Student: The target is the molybdopterin synthase sulfur carrier subunit: MSVKIIYFAWVREKIGKGEDVIELPAATTTVGQLISHLKRFGEEYEAAFEHENVIRAAINQEHAEHDEPIRNGDEVAFFPPMTGG

The starting binder is a nanobody: QLQLQESGPGLVKPSETLSLTCTVSGGSVIDEDYWLGWIRQPPGKGLEWIGHILDGRYPFYNPSLENRVTISVDTSKNQFSLKLSSVTAADTAVYYCARASADAIDFLLADYRGQGTLVTVSS

The predicted pose of the binder on its target:
Amino acid sequence: MSVKIIYFAWVREKIGKGEDVIELPAATTTVGQLISHLKRFGEEYEAAFEHENVIRAAINQEHAEHDEPIRNGDEVAFFPPMTGG
Amino acid sequence: QLQLQESGPGLVKPSETLSLTCTVSGGSVIDEDYWLGWIRQPPGKGLEWIGHILDGRYPFYNPSLENRVTISVDTSKNQFSLKLSSVTAADTAVYYCARASADAIDFLLADYRGQGTLVTVSS
């Protein structure tokens, strides 16, 4: 499964780059499982996702919960939370 | 020096679409480090978040307005816009465009806002 990943704001700064294109095992099926996989890439990823429950995600430019399934060719974005009040 | 300026009609008829534009100078409407968005203040009431967008691609809208709101970005003019459809008298408010750091936690506490523009919904 191939996925494009985009990192914003302090997530991008901790990882040290704005995007990744990665191949995932077929067993990696959700946003949360993707985060777990990324944390194995290095210390910078582990730091960026240390408090993963506050990280917001989008799949193909639509907000996604961490239990949302990912499909081949999807674009996944990670960014800090922002409330409307 | 960053500046945000609202423009658009001050009077809109009921059932029509409210349309406002924010012109950004001293910064870019496509910027991965900032949210751009809209806030309003009805007469005698507090601030109400309308919505915000990151990098021109990831919009988030107030659930109470979600089916009536569109925020879009025009990179060629360095502007972003608000469209609010099917307006009623309840949509009369001072409308502000705003920018907040992507590291901030609450859009109503945005660092930069325009001067605001009154939009009245009336026959």
């Amino acid at each position: 499964m191939s996925v494009k990943i985009i990192y914003f704001a302090w997530v991008r700064e901790k990882i040290g780059k704005g995007e990744d294109v990665i191949e995932l095992p077929a067993a990696t099926t959700t946003v949360g499982q993707l985060i777990s996989h990324l944390k194995r890439f290095g210390e910078e990823y582990e730091a960026a996702f240390e408090h993963e429950n506050v990280i917001r995600a989008a799949i193909n430019q639509e907000h996604a919960e961490h239990d949302e399934p990912i499909r081949n060719g999807d674009e996944v974005a990670f960014f800090p939370p922002m409330t409307g009040g | 020096q960053l500046q945000l300026q609202e423009s658009g009609p001050g009077l809109v008829k009921p059932s029509e679409t409210l349309s406002l534009t924010c012109t950004v100078s001293g910064g870019s409407v496509i910027d991965e480090d900032y949210w751009l968005g809209w806030i309003r203040q009805p007469p005698g009431k507090g601030l109400e978040w309308i919505g915000h967008i990151l990098d021109g691609r990831y919009p988030f809208y107030n659930p109470s307005l979600e089916n009536r709101v569109t925020i879009s970005v025009d990179t060629s003019k360095n502007q972003f816009s608000l469209k609010l459809s099917s307006v009623t008298a309840a949509d009369t408010a001072v409308y502000y465009c705003a920018r907040a750091s992507a590291d901030a936690i609450d859009f109503l506490l945005a660092d930069y806002r325009g001067q605001g523009t009154l939009v009245t919904v009336s026959s």

Where do they meet?

Tutor: The binder's CDR1 and CDR2 cover target strand residues around Phe8 and Phe79, and its Glu32 and Asp33 form salt bridges with target Arg12. CDR3 touches target Trp10 and follows the target's tail, Met82 to Gly85. Numbering is sequential along each chain, not by an antibody scheme. All structures and effects of substitutions here are computed predictions, not measurements.

Student: Call the best design so far the template. In the first step, does L54W with L108N raise binding?

Tutor: It doesn't; it lowers predicted binding. Binder Leu54 rests against target Phe8 and Phe79, and binder Leu108 against target Gly84 and Gly85. Tryptophan may crowd the first patch, and asparagine may be too polar for the second, but the variant cannot be placed reliably and neither substitution can be singled out.

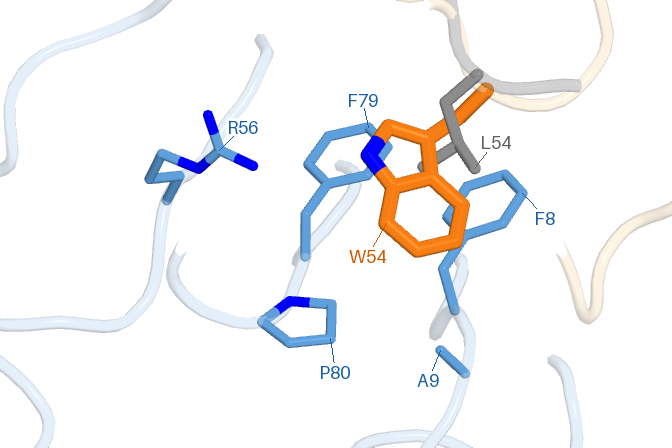
L54W, with the old side chain gray, the new one orange, and target residues including Phe8 and Phe79 blue. The close-ups each come from a single predicted structure, whose polar contacts are dashed; some don't hold up in repeat predictions, and the text doesn't count them.

Student: Does I105E improve binding to the target?

Tutor: No, it's predicted to be roughly neutral, so the template stays. Either residue hydrogen-bonds to target Thr83 through its backbone, which may explain why a charge is tolerated.

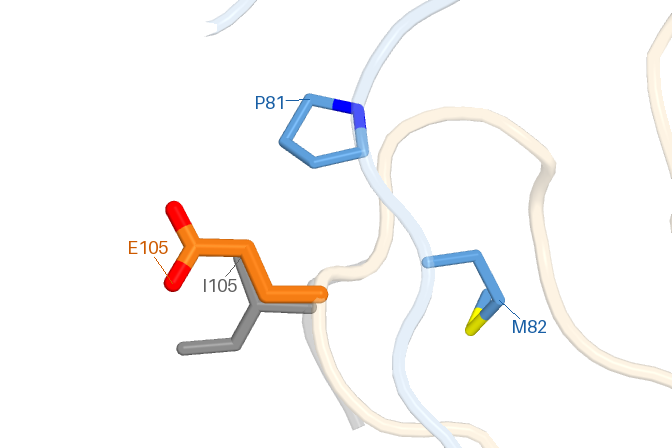
I105E beside target Pro81 and Met82.

Student: Would the binder bind better or worse after W35V and D103L?

Tutor: Worse, by prediction. Binder Trp35 covers target Phe79 and Met82, while binder Asp103 lies against target Trp10 and hydrogen-bonds to its backbone. Valine offers less surface and leucine's side chain cannot hydrogen-bond, so either could hurt, though there is no dependable structure to check.

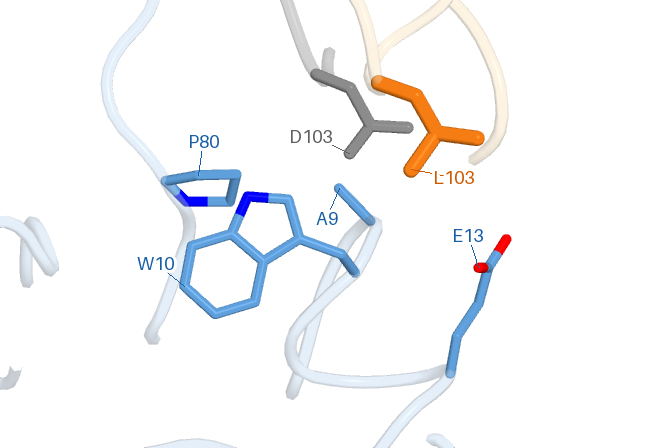
D103L near target Ala9, Trp10, Glu13 and Pro80.

Student: Explain what W35Y with I105E does to binding.

Tutor: It leaves predicted binding about unchanged, and neither is kept. Binder Tyr35 holds target Met82 but loses Phe79, and binder Phe60 leaves target His63. Glu105 preserves the binder's backbone bonds to target Thr83.

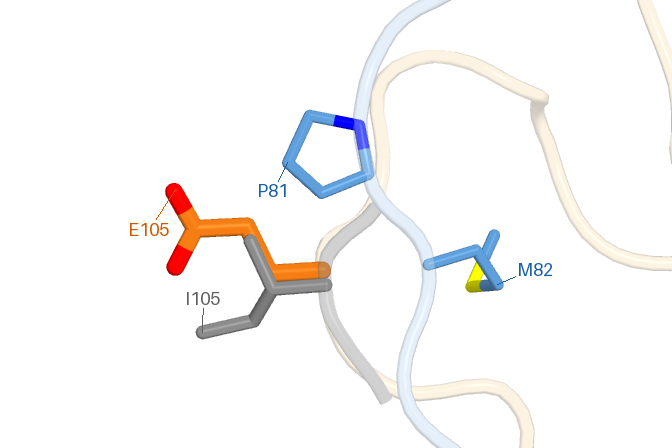
I105E with target Pro81 and Met82.

Student: Say whether D106S with A110P raises binding.

Tutor: It does in the prediction, and both enter the template. Binder residue 106 only grazes the target's tail before and after, and residue 110 has no lasting contact. Elsewhere, target Arg56 gains a hydrogen bond from binder His52 and packing from binder Phe60, while binder Asp55 and Leu108 lose target Phe8 and Gly84, respectively. Removing a charge or stiffening CDR3 may resettle the interface, but the credit belongs to the pair.

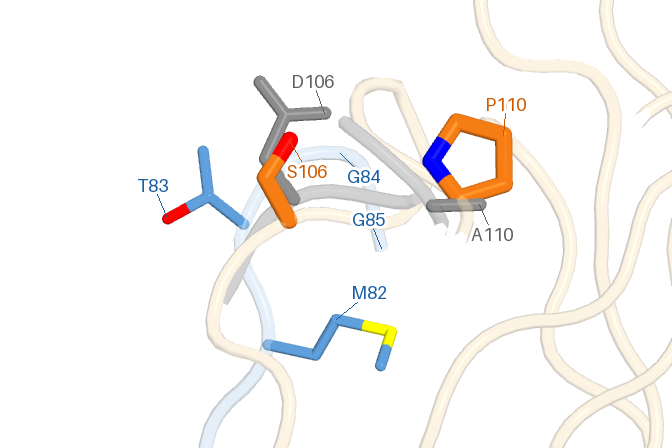
D106S and A110P with target Met82 to Gly85.

Student: Does R57S improve binding?

Tutor: No, it makes predicted binding far worse. Binder Arg57 leans on target Gln61, and in the starting design also forms a salt bridge with target Glu75. Serine probably lacks the reach or charge, although the variant's position is too uncertain to tell.

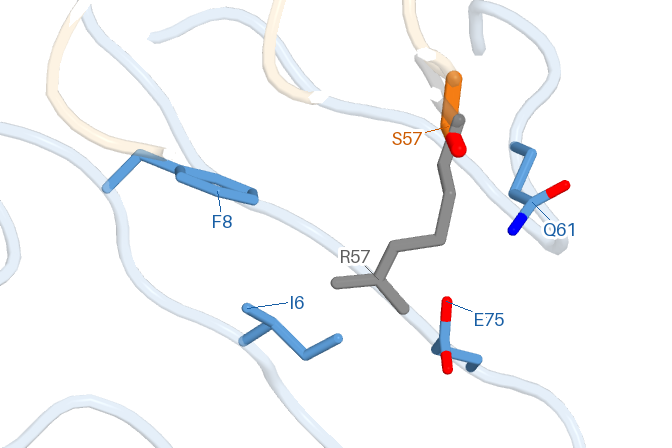
R57S among target Ile6, Phe8, Gln61 and Glu75.

Student: Would binding be better or worse after L36W and I105E?

Tutor: Much worse, as modelled. Binder residue 36 has no stable target contact either way, and Glu105 keeps its backbone bonds. However, binder His52 and Tyr58 lose target Arg56 and Phe79, respectively, and binder Asp33 nears the like-charged target Glu13. Since I105E alone is neutral on the earlier template, I suspect the bulky tryptophan distorts the binder.

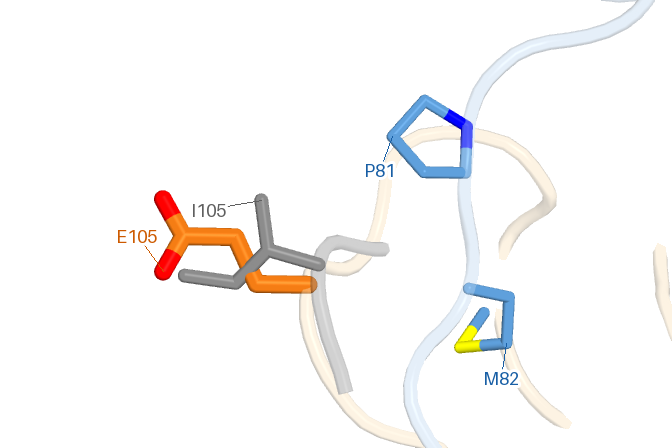
I105E next to target Pro81 and Met82.

Student: What does P59A do to binding?

Tutor: It greatly enhances predicted binding and joins the template. Both proline and alanine merely brush target Gln61 and His63, and binder Leu108 regains target Gly84. Those contacts don't explain so large a gain. Perhaps removing proline's constraint lets the binder's neighbouring Tyr58 and Phe60 sit better.

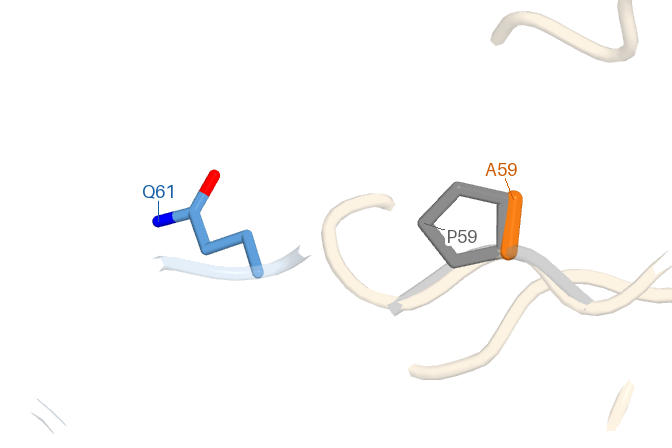
P59A beside target Gln61.

Student: Say whether A104G with I105E raises binding.

Tutor: It doesn't; computed binding falls sharply. Binder residue 104 still skims target Pro81 and Met82, and Glu105 keeps its backbone bonds. But binder Trp35 loses target Arg56, and binder Ser106 loses a hydrogen bond that the template makes to the backbone of target Thr83. Glycine may loosen the loop, though this step doesn't isolate it.

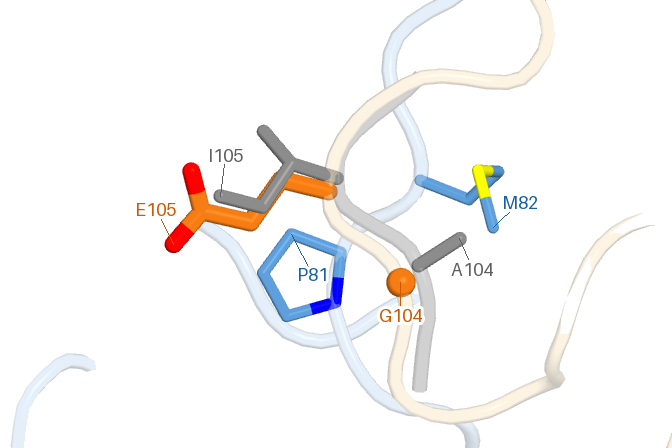
A104G and I105E near target Pro81 and Met82.

Student: Does I105Y improve binding?

Tutor: No, it is expected to make binding far worse. Binder Tyr105 retains the backbone bonds to target Thr83, but neighbouring Ser106 loses its own. So the side chain matters here after all, perhaps because a large ring shifts the loop.

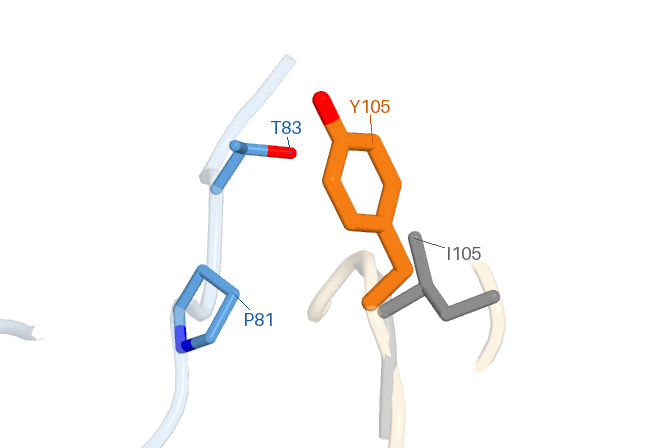
I105Y with target Pro81 and Thr83.

Student: Would the binder do better or worse with W35Y alone?

Tutor: Far worse, the prediction says. Binder Trp35 now spans target Arg56, Phe79 and Met82, whereas tyrosine reaches only Met82. Binder His52 and Phe60 also lose target Arg56, and binder Ser106 loses its hydrogen bond. Tyrosine's earlier neutrality alongside I105E may reflect a template that had no such cluster around target Arg56 to lose.

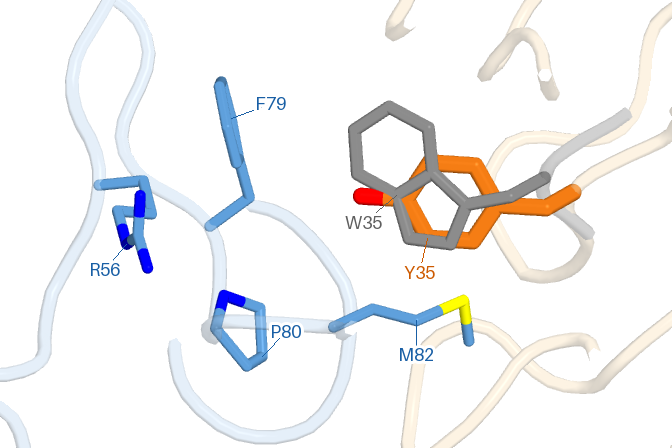
W35Y among target Arg56, Phe79, Pro80 and Met82.

Student: Explain what L54V does.

Tutor: It severely impairs predicted binding. Valine still touches target Phe8 and Phe79, but binder Trp35 and His52 lose target Arg56, and binder Phe60 loses target His63. New contacts with target Ala9 and Pro80 suggest that the binder shifts to accommodate the shorter side chain.

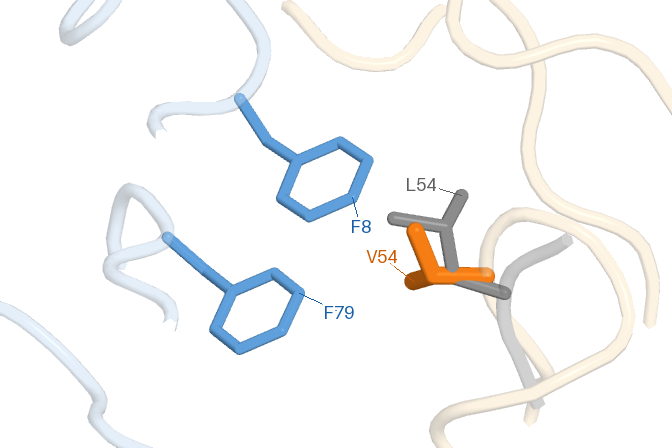
L54V beside target Phe8 and Phe79.

Student: Do A102W and A104I together raise binding?

Tutor: They don't; they lower modelled binding greatly. The alanines hardly reach the target, whereas binder Trp102 meets target Ala9 and Trp10, and binder Ile104 meets target Met82. Yet binder Asp103 loses its hydrogen bond to target Trp10, and binder Trp35 and His52 lose target Arg56. The added bulk seems to displace more valuable contacts.

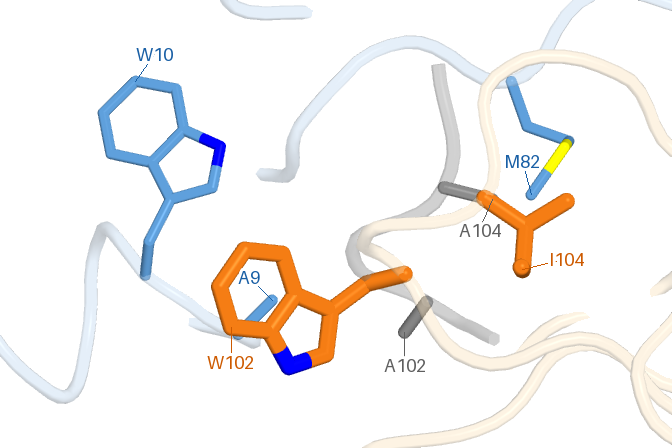
A102W and A104I with target Ala9, Trp10 and Met82.

Student: Does W35E improve binding?

Tutor: No, predicted binding is much worse. Glutamate might seem a partner for target Arg56, but it forms no salt bridge and keeps only target Met82. Binder His52 and Phe60 lose that arginine too. As with tyrosine, tryptophan's broad surface appears to be what is missing.

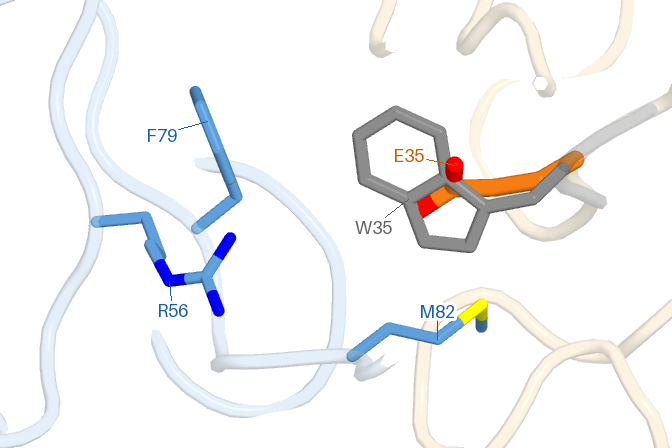
W35E near target Arg56, Phe79 and Met82.

Student: Would binding be better or worse after F60D?

Tutor: Far worse, as computed. Binder Asp60 does form a salt bridge with target Arg56, but gives up the ring's packing against target Arg56, His63 and Phe79. Binder His52 and Tyr58 also lose their hydrogen bonds to target Arg56 and Glu75, respectively. A charge pair apparently cannot repay that.

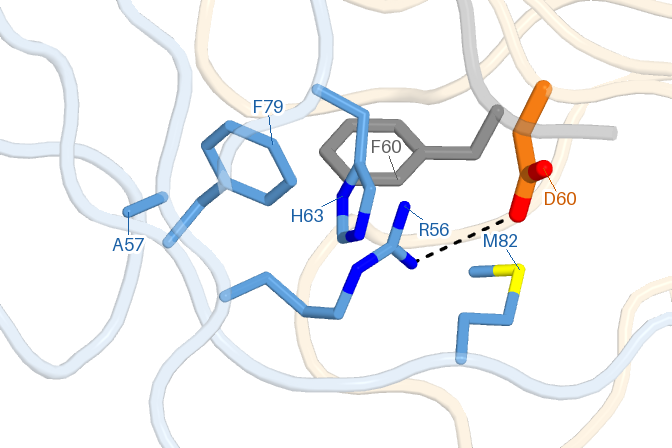
F60D among target residues including Arg56, His63 and Phe79.

Student: What does D103M do to binding?

Tutor: It strongly impairs predicted binding, and no trustworthy arrangement emerges. Like leucine earlier, methionine is poorly suited to replace aspartate's hydrogen bond to the backbone of target Trp10, a plausible cause.

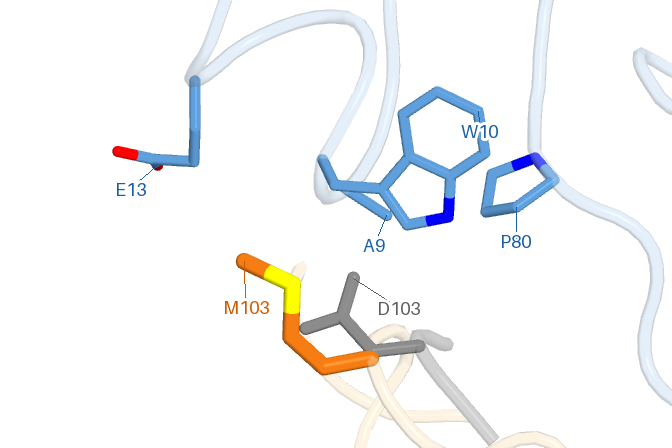
D103M near target Ala9, Trp10, Glu13 and Pro80.

Student: Say whether I105E alone raises binding on this template.

Tutor: It doesn't; predicted binding is flat, and isoleucine stays. The backbone bonds to target Thr83 persist. This points to A104G, alone or in combination, as the trouble in their shared step.

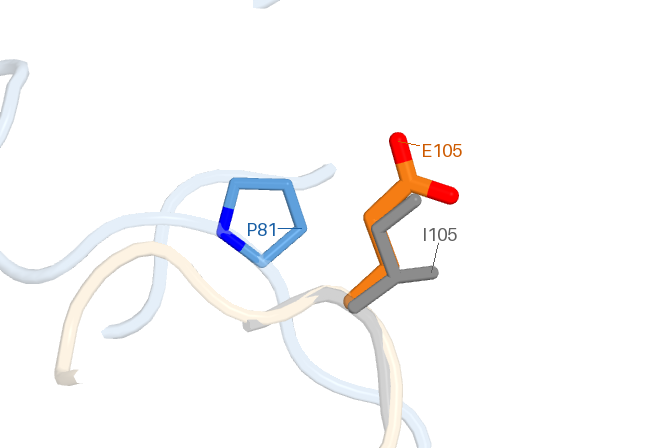
I105E beside target Pro81.

Student: Does F60M with I105N improve binding?

Tutor: No, it makes expected binding far worse. Binder Met60 keeps target His63 and Phe79 but not Arg56, which also parts from binder Trp35 and His52. Binder Asn105 retains its bonds to target Thr83, while Ser106 next door loses its own. Either substitution could be responsible.

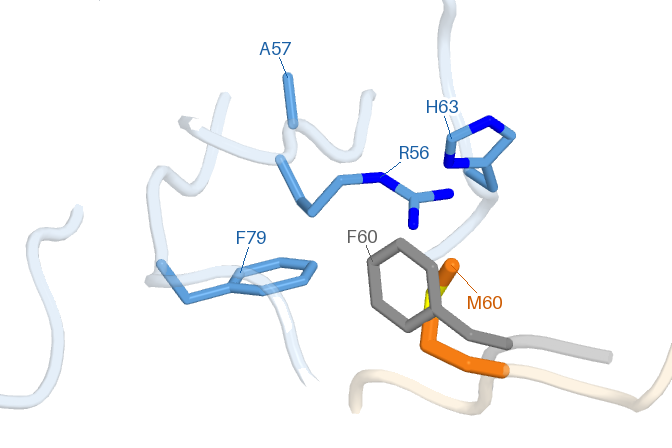
F60M with target Arg56, Ala57, His63 and Phe79.

Student: Would the binder bind better or worse after S101T and L108N?

Tutor: Much worse, by prediction. Binder residue 101 loses its faint touch on target Met82, residue 108 no longer lies against target Gly84 and Gly85, and binder Ser106 loses its bond to target Thr83. Leucine may help hold the tail, but L108N never appears alone.

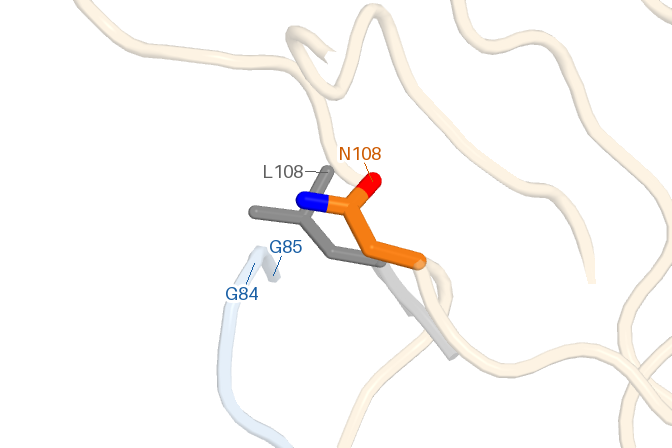
L108N beside target Gly84 and Gly85.

Student: Which design is best overall?

Tutor: The one carrying P59A, D106S and A110P. Its predicted binding is far better than the starting design's, with moderate confidence in the interface. Its sequence is: QLQLQESGPGLVKPSETLSLTCTVSGGSVIDEDYWLGWIRQPPGKGLEWIGHILDGRYAFYNPSLENRVTISVDTSKNQFSLKLSSVTAADTAVYYCARASADAISFLLPDYRGQGTLVTVSS

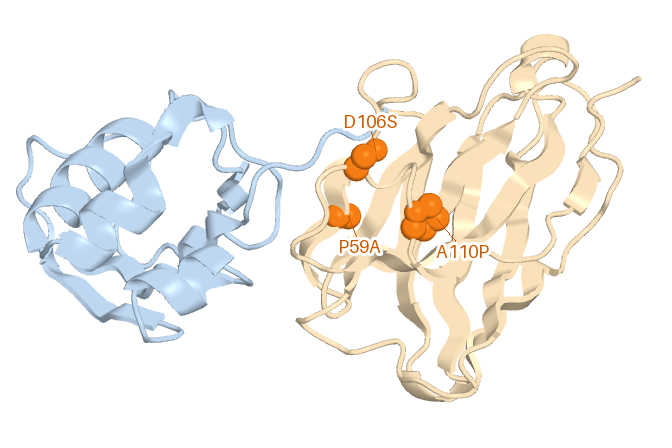
The final complex, with the target pale blue, the binder pale orange, and the side chains changed by P59A, D106S and A110P as orange spheres.

Student: What does this target want from a binder?

Tutor: The predictions favor broad hydrophobic cover of target Phe8, Phe79 and Met82, supplied by binder Trp35, Leu54, Tyr58, Phe60 and Phe107, with binder Trp35, His52 and Phe60 gathered around target Arg56. At the edges, they favor keeping the binder's acidic residues 32 and 33 by target Arg12, Arg57 by target Gln61 and Glu75, and Asp103 at target Trp10. Along the target's tail, they favor backbone pairing from binder residues 105 and 107, with isoleucine or glutamate rather than tyrosine at 105, and probably leucine at 108.

They disfavor shrinking the binder's central side chains, trading its rings for charges, making residue 103 hydrophobic, or enlarging 102 and 104 together. The predicted gains come from binder positions with little direct contact: alanine at 59, and serine at 106 paired with proline at 110.